The target is a Bacillaceae protein containing the MpsC domain of a Na+-translocating membrane potential-generating system.

Target sequence: MEPISKKKIATLYTQISQEIFNVGVNTQKIDIIDNKILILAQSKRMPALEALSEEYRELVMSLDAALSTKYKKMLKQKVELLFDIQVTSLFRDYDPVTENSCTVICFK

Starting nanobody, numbered sequentially like the target: QLQLVESGGGLVQAGGSMRLSCAASRNRRPYVLGWHRQAPGKQRELVAKIDGSKEHYADSVKGRFTISRDNTKNTVYLQMNSLKVEDTAVYYCAAGVLELFDIYWGQGTQVTVSS

Predicted complex (target, then binder):
């Protein structure tokens, strides 16, 4: 099994962001604290969602939630297959005003 | 790029055994091979994986399931013994490739355990 590392997590996070959002990741900070992996990242807002955000605010919020759910599912599958960890909980949120995201992987 | 073909699923009585097979096409050796399952209304979960000779099992199947691989045929097997009704699910073969952290999935095979 491939040992988990900050560099590999950063690469994986960027890959998933590209696959789901078709945008890159500007900055990332990864911390591993006990049985938790904290990922703080900055990514450009998807242009389509940005274009609709003022007029269709509630719909865009729902799409943001769905995209976070898809992101978490893909991240869990990849980390559990490719690394020697088992995910117990996974949290993610994106703030479109600051373009910052927070992702926390709890594992054992 | 990498295609996975599962076989061996079907109907079996509780307490019985079944062997799943997954053949990888295109002679590229994956970093890790594994089996996932998805029961109706549930999330897909990792069941077992193998990397070289190192095996990992979910707690729910440990001691009942055995994963193995035949590198000459680029094939992975899941031997499922002492099957329970809760093992009923669609089972998916998975292959992990490190260069891009890609996962390749098979189409899935239904395993149904009747009481």
């Amino acid at each position: 099994m491939e040992p988990i590392s900050k560099k590999k997590i950063a690469t994986l996070y960027t890959q998933i962001s590209q696959e789901i959002f078709n945008v890159g990741v500007n900055t990332q900070k990864i911390d591993i604290i006990d049985n938790k992996i904290l990922i703080l990242a900055q990514s450009k807002r998807m242009p389509a969602l940005e274009a609709l955000s003022e007029e269709y605010r509630e719909l865009v919020m729902s799409l943001d939630a769905a995209l976070s759910t898809k992101y978490k599912k893909m991240l869990k599958q990849k980390v559990e297959l490719l690394f020697d960890i088992q995910v117990t909980s996974l949290f993610r949120d994106y703030d479109p005003v600051t373009e910052n995201s927070c992702t926390v992987i709890c594992f054992k | 790029q990498l295609q996975l073909v599962e076989s061996g699923g079907g109907l079996v009585q509780a307490g019985g055994s079944m062997r799943l097979s997954c053949a990888a096409s295109r002679n590229r050796r994956p970093y890790v091979l594994g089996w996932h399952r998805q029961a109706p209304g549930k999330q897909r979960e990792l069941v077992a994986k193998i990397d070289g000779s190192k095996e990992h099992y979910a707690d729910s199947v440990k001691g009942r399931f055995t994963i193995s691989r035949d590198n000459t045929k680029n094939t992975v097997y899941l031997q499922m013994n002492s099957l329970k009704v809760e093992d009923t699910a669609v089972y998916y073969c998975a292959a992990g490739v490190l260069e891009l952290f890609d996962i390749y999935w098979g189409q899935g095979t239904q395993v149904t355990v009747s009481s």

All structures and binding outcomes here are computed predictions, not measurements.

## Candidate 1: position 51

The change is D to R at position 51, in CDR2, where the aspartate rests against target M1 and hydrogen-bonds to its backbone. It leaves the predicted binding neither tighter nor looser, so the start remains the running best. Binder R51 and K49 form salt bridges to target D84 while binder K54 loses its own, so gains and losses may cancel.

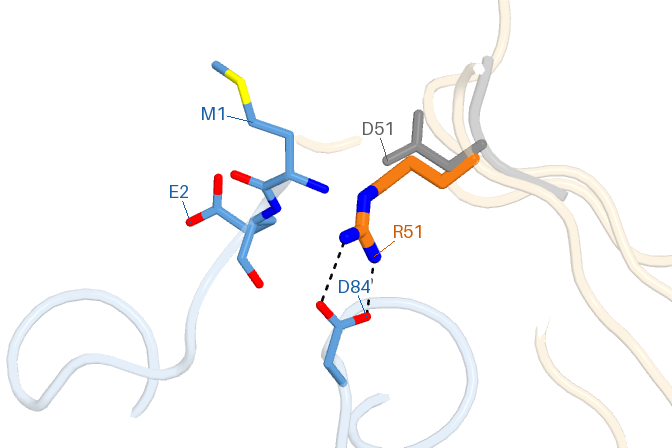
D to R at position 51, with the old side chain gray, the new one orange, and target M1, E2 and D84 blue. Here and below, any dashes link polar atoms that lie close in one sampled model; only those that persist from model to model count as bonds in the text.

## Candidate 2: position 51

The same aspartate beside target M1 changes again, D to K at position 51. Predicted affinity comes out even with the running best, which stays. K51 only grazes target D84, and the hold on target M1 seems dispensable.

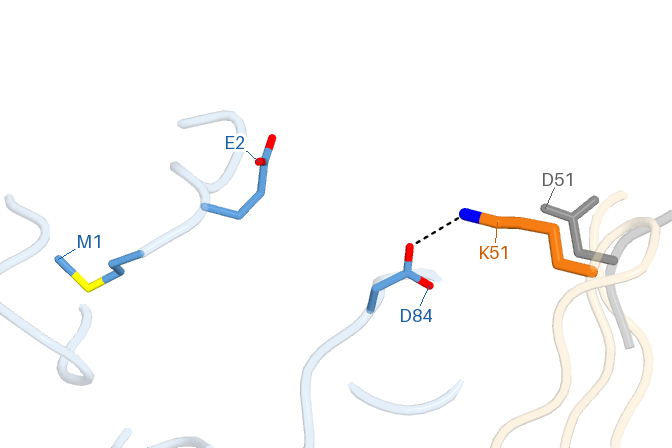
D to K at position 51, with target M1, E2 and D84.

## Candidate 3: positions 49 and 56

Two CDR2 changes come together: K to R at position 49 and H to S at position 56. K49 lies against target M1 and L81 and hydrogen-bonds to the target backbone at E80, L81 and F83. H56 only brushes target M1.

The pair is predicted to make the nanobody bind far better, and becomes the running best. R49 keeps the contact and backbone bond with target L81 and settles against target D84 in a salt bridge. S56 hydrogen-bonds to that same carboxylate, while contacts with target M1 fall away. Engaging the acid from two positions plausibly helps, though this candidate cannot divide the credit.

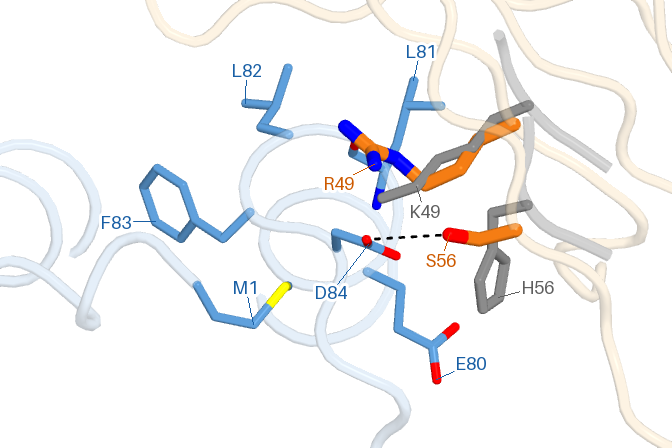
K to R at position 49 and H to S at position 56, with target M1 and E80 through D84.

## Candidate 4: position 101

The change is F to E at position 101, in CDR3. The ring sits among target K8, T11, L12, L82 and F83, and the residue's backbone hydrogen-bonds to target K78. Glutamate is expected to make a looser binder than the running best and is dropped. E101 still touches target K8 and T11, but probably suffers from losing the hydrophobic partners and bringing negative charge near target E2.

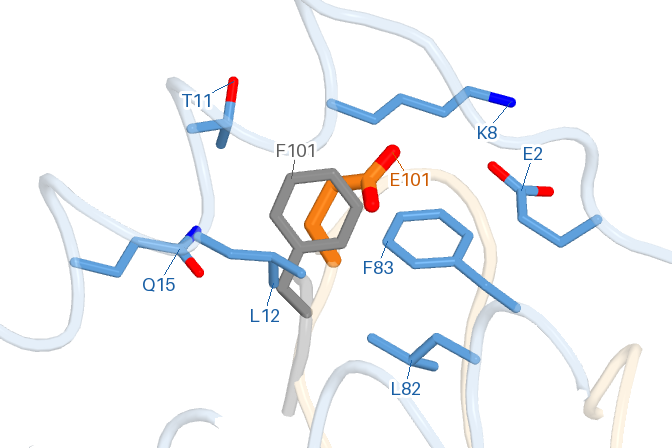
F to E at position 101, with target E2, K8, T11, L12, Q15, L82 and F83.

## Candidate 5: position 51

The change is D to E at position 51, where the aspartate now has no stable target contact. Modelled affinity comes out ahead, making this the running best. E51 has no stable contact either, but binder R49 adds a hydrogen bond to the backbone of target L82, binder I103 meets that leucine, and binder D102 forms a salt bridge with target K78. Binder L100 loses its backbone bond to target Q15. Any benefit from the longer acid appears indirect.

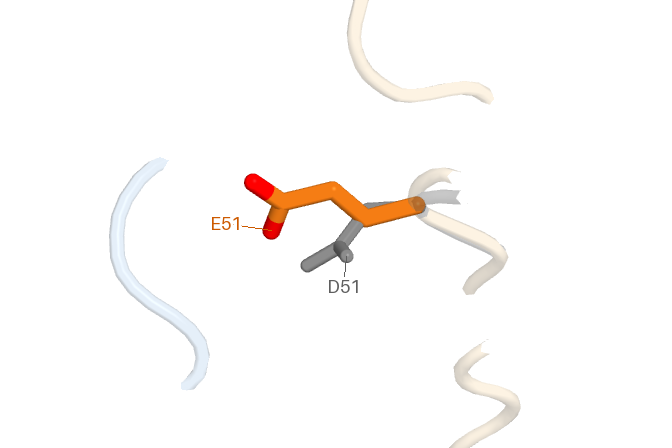
D to E at position 51, with no target residue near enough to draw.

## Candidate 6: position 57

The change is Y to F at position 57, a CDR2 residue that skims target Q86. The nanobody is predicted to bind no differently, and the running best stands. F57 is just as peripheral, suggesting that the hydroxyl matters little, although binder R49 loses its bond to the backbone of target L82.

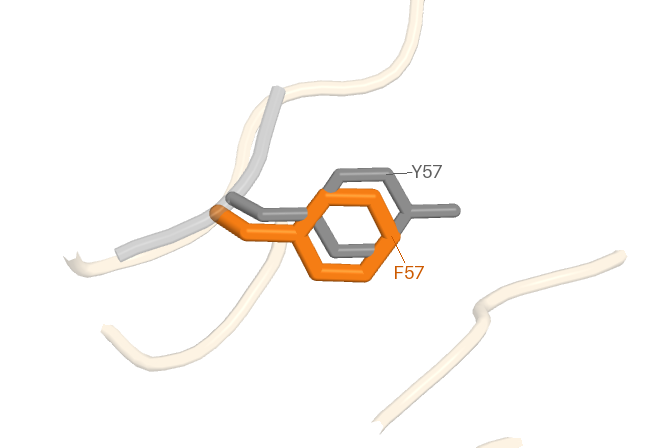
Close-up of Y to F at position 57.

## Candidate 7: position 96

The change is G to I at position 96, in CDR3, where glycine scarcely reaches target L82. It makes a far looser binder in the prediction and is discarded. I96 presses against target K78, L81 and L82, but binder F101 loses target F83, binder Y31 its bond to the target backbone, and binder K54 its salt bridge. The branched side chain may crowd the interface or restrict a loop that needs glycine's flexibility.

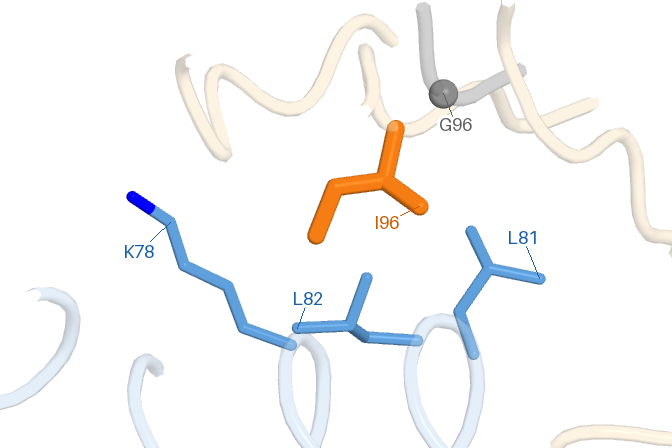
G to I at position 96, with target K78, L81 and L82.

## Candidate 8: positions 94 and 102

CDR3 takes A to L at position 94 and D to K at position 102. A94 lightly touches target L81, while D102 forms a salt bridge with target K78 and lies near the like-charged target E19. Computed affinity comes out far behind the running best, and neither change is kept. The binder cannot be placed reliably, so new contacts are unknown. Added bulk, reversed charge or both could be responsible.

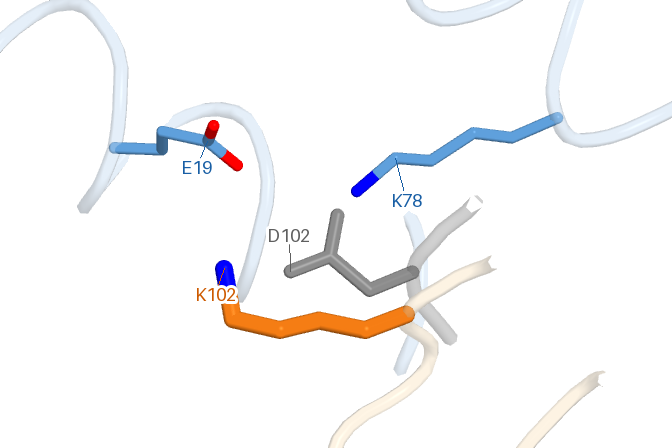
D to K at position 102, with target E19 and K78.

## Candidate 9: position 101

The change is F to V at position 101, whose ring now contacts target K8, T11, L12 and F83. The nanobody is predicted to bind far worse, so phenylalanine stays. V101 reaches only target T11 and L12 and lacks the backbone bond to target K78. Hydrophobicity without the ring's size seems insufficient.

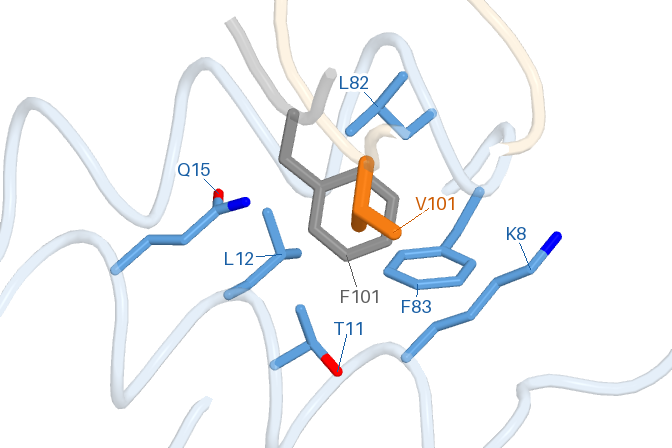
F to V at position 101, with target K8, T11, L12, Q15, L82 and F83.

## Candidate 10: position 49

The change is R to K at position 49, where arginine pairs with target D84 and bonds to the backbone of target L81 and L82. Lysine is expected to make a far looser binder and is not kept. K49 resumes its starting contacts, and both it and binder S56 lose target D84. This isolates arginine's importance: its broad guanidinium group can probably engage backbone and carboxylate together in a way that lysine's single amine does not.

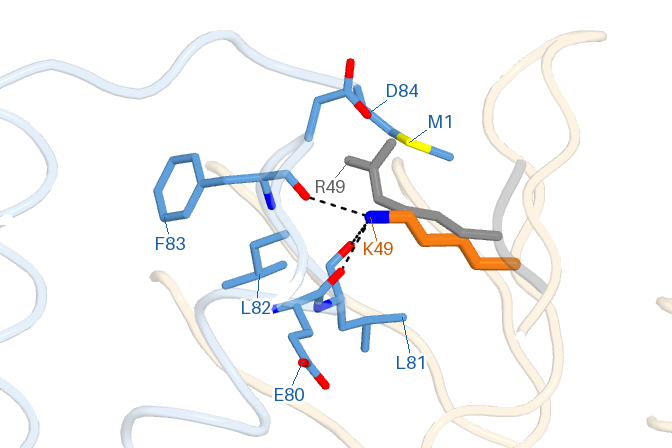
R to K at position 49, with target M1 and E80 through D84.

## Candidate 11: position 101

The change is F to P at position 101, replacing the ring that spans target K8, T11, L12 and F83. Predicted affinity falls far behind the running best, which stays. P101 keeps the first three contacts but loses target F83 and the backbone bond to target K78. Proline's short reach and constrained backbone, which lacks an amide hydrogen, may both contribute.

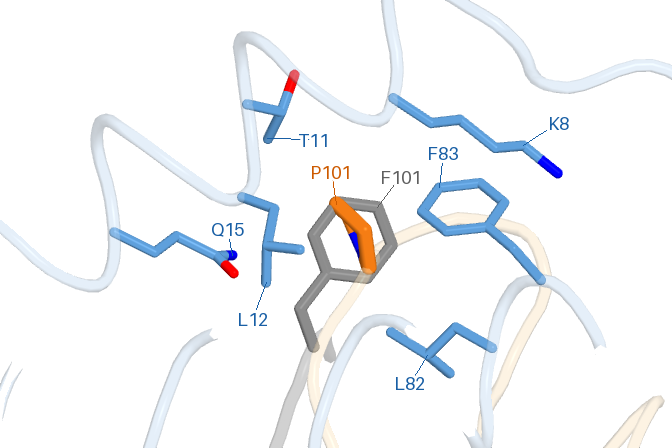
F to P at position 101, with target K8, T11, L12, Q15, L82 and F83.

## Candidate 12: positions 49 and 54

The changes are R to K at position 49 and K to R at position 54, both CDR2 residues salt-bridged to target D84. The pair is modelled as binding far worse and is dropped. K49 returns to its starting contacts, R54 bonds to the backbone of target M1, and both lose target D84, as does binder S56. Losing R49 could account for the result alone, and arginine at 54 does not appear to substitute.

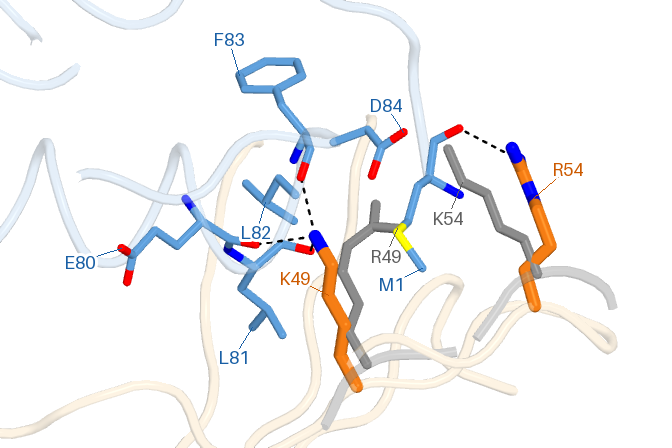
R to K at position 49 and K to R at position 54, with target M1 and E80 through D84.

## Candidate 13: position 95

The change is A to W at position 95, a CDR3 residue in faint contact with target L81. The prediction is a far looser binder, so alanine stays. W95 finds no lasting target partner, and the contacts do not explain the drop. The large indole may disturb the base of the loop.

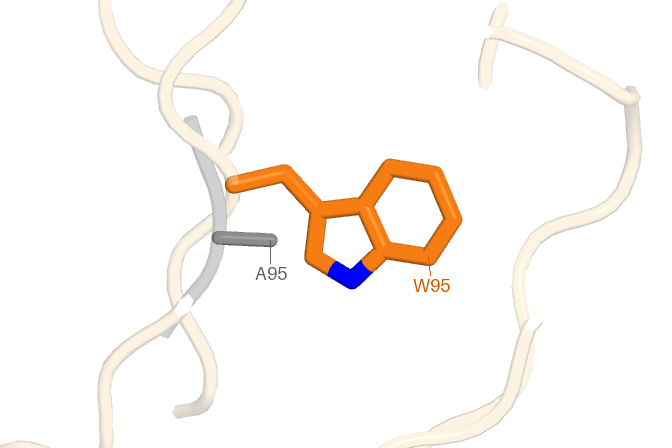
Close-up of A to W at position 95.

## Candidate 14: position 100

The change is L to T at position 100, in CDR3, where leucine has no consistent target contact. Computed affinity comes out ahead, and this becomes the running best. The T100 backbone hydrogen-bonds to target Q15, although binder Y31 and I103 lose contacts with target L82 and binder D102 loses its salt bridge. Leucine made the same backbone bond in the starting design, so the smaller, polar threonine may help through loop shape or solvation.

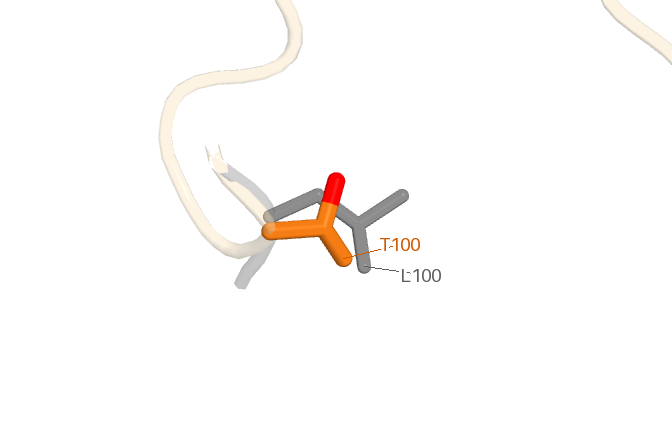
Close-up of L to T at position 100.

## Candidate 15: position 49

The change is R to L at position 49, replacing the side chain bonded to target L81, L82 and D84. The nanobody is predicted to bind far worse, and arginine stays. The binder docks differently, with L49 touching only target L81. A nonpolar side chain cannot supply the polar bonds that probably help set the orientation.

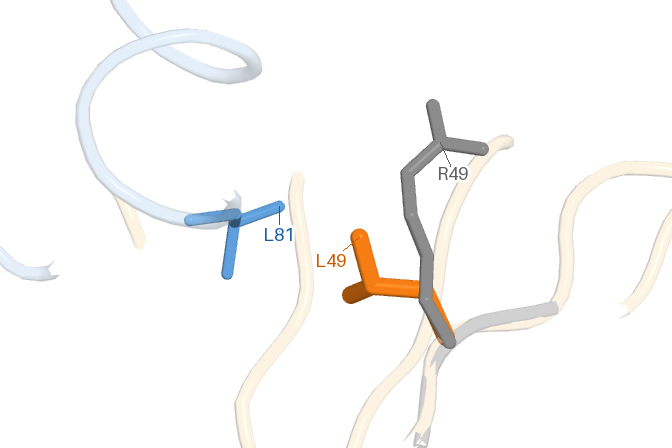
R to L at position 49, with target L81 and the old binder laid onto the new pose.

## Candidate 16: position 97

The change is V to S at position 97, in CDR3, where valine just brushes target L82. Modelled binding is neither tighter nor looser, so the running best stands. S97 is equally marginal, while binder L98 gains contact with target L82. The side chain at 97 seems to contribute little.

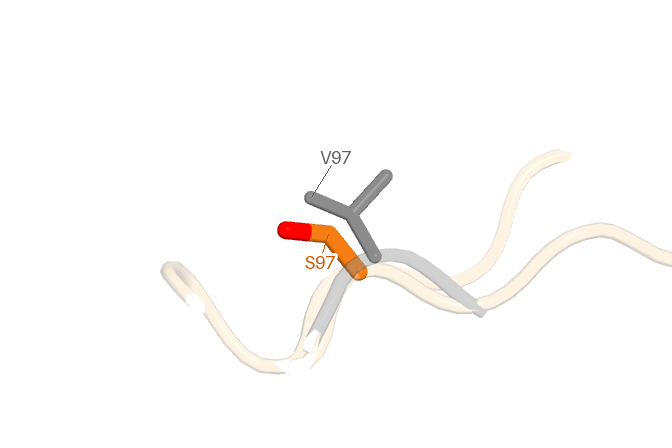
Close-up of V to S at position 97.

## The overall best

Candidate 14 is best overall, carrying K to R at position 49, D to E at position 51, H to S at position 56 and L to T at position 100. It is predicted to bind far better than the start, with a confidently modelled interface.

Final sequence: QLQLVESGGGLVQAGGSMRLSCAASRNRRPYVLGWHRQAPGKQRELVARIEGSKESYADSVKGRFTISRDNTKNTVYLQMNSLKVEDTAVYYCAAGVLETFDIYWGQGTQVTVSS

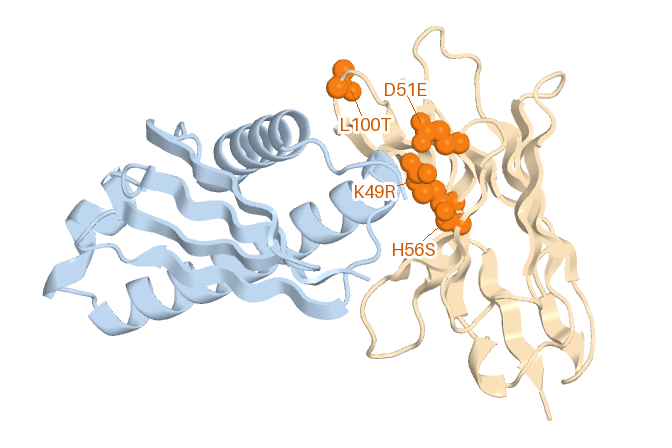
The final complex, with the target pale blue, the binder pale orange and side chains that differ from the start as orange spheres.

## What this target wants

The predictions favor two anchors on the binder. One is arginine at 49, joining target D84 to the backbone of target L81 and L82, with binder S56 sharing the carboxylate. The other is phenylalanine at 101, a large ring spanning target K8, T11, L12, Q15, L82 and F83. Around them, binder V32, H36, L46 and I103 surround target L81, binder W105 rests on target Q77, and binder D59 pairs with target K108. Glutamate at 51 and threonine at 100 are also favored, probably for indirect reasons.

The predictions disfavor lysine or leucine at 49, smaller or acidic replacements at 101, and bulky residues at 95 or 96. Leucine at 94 with lysine at 102 also fares poorly, though neither is tested alone.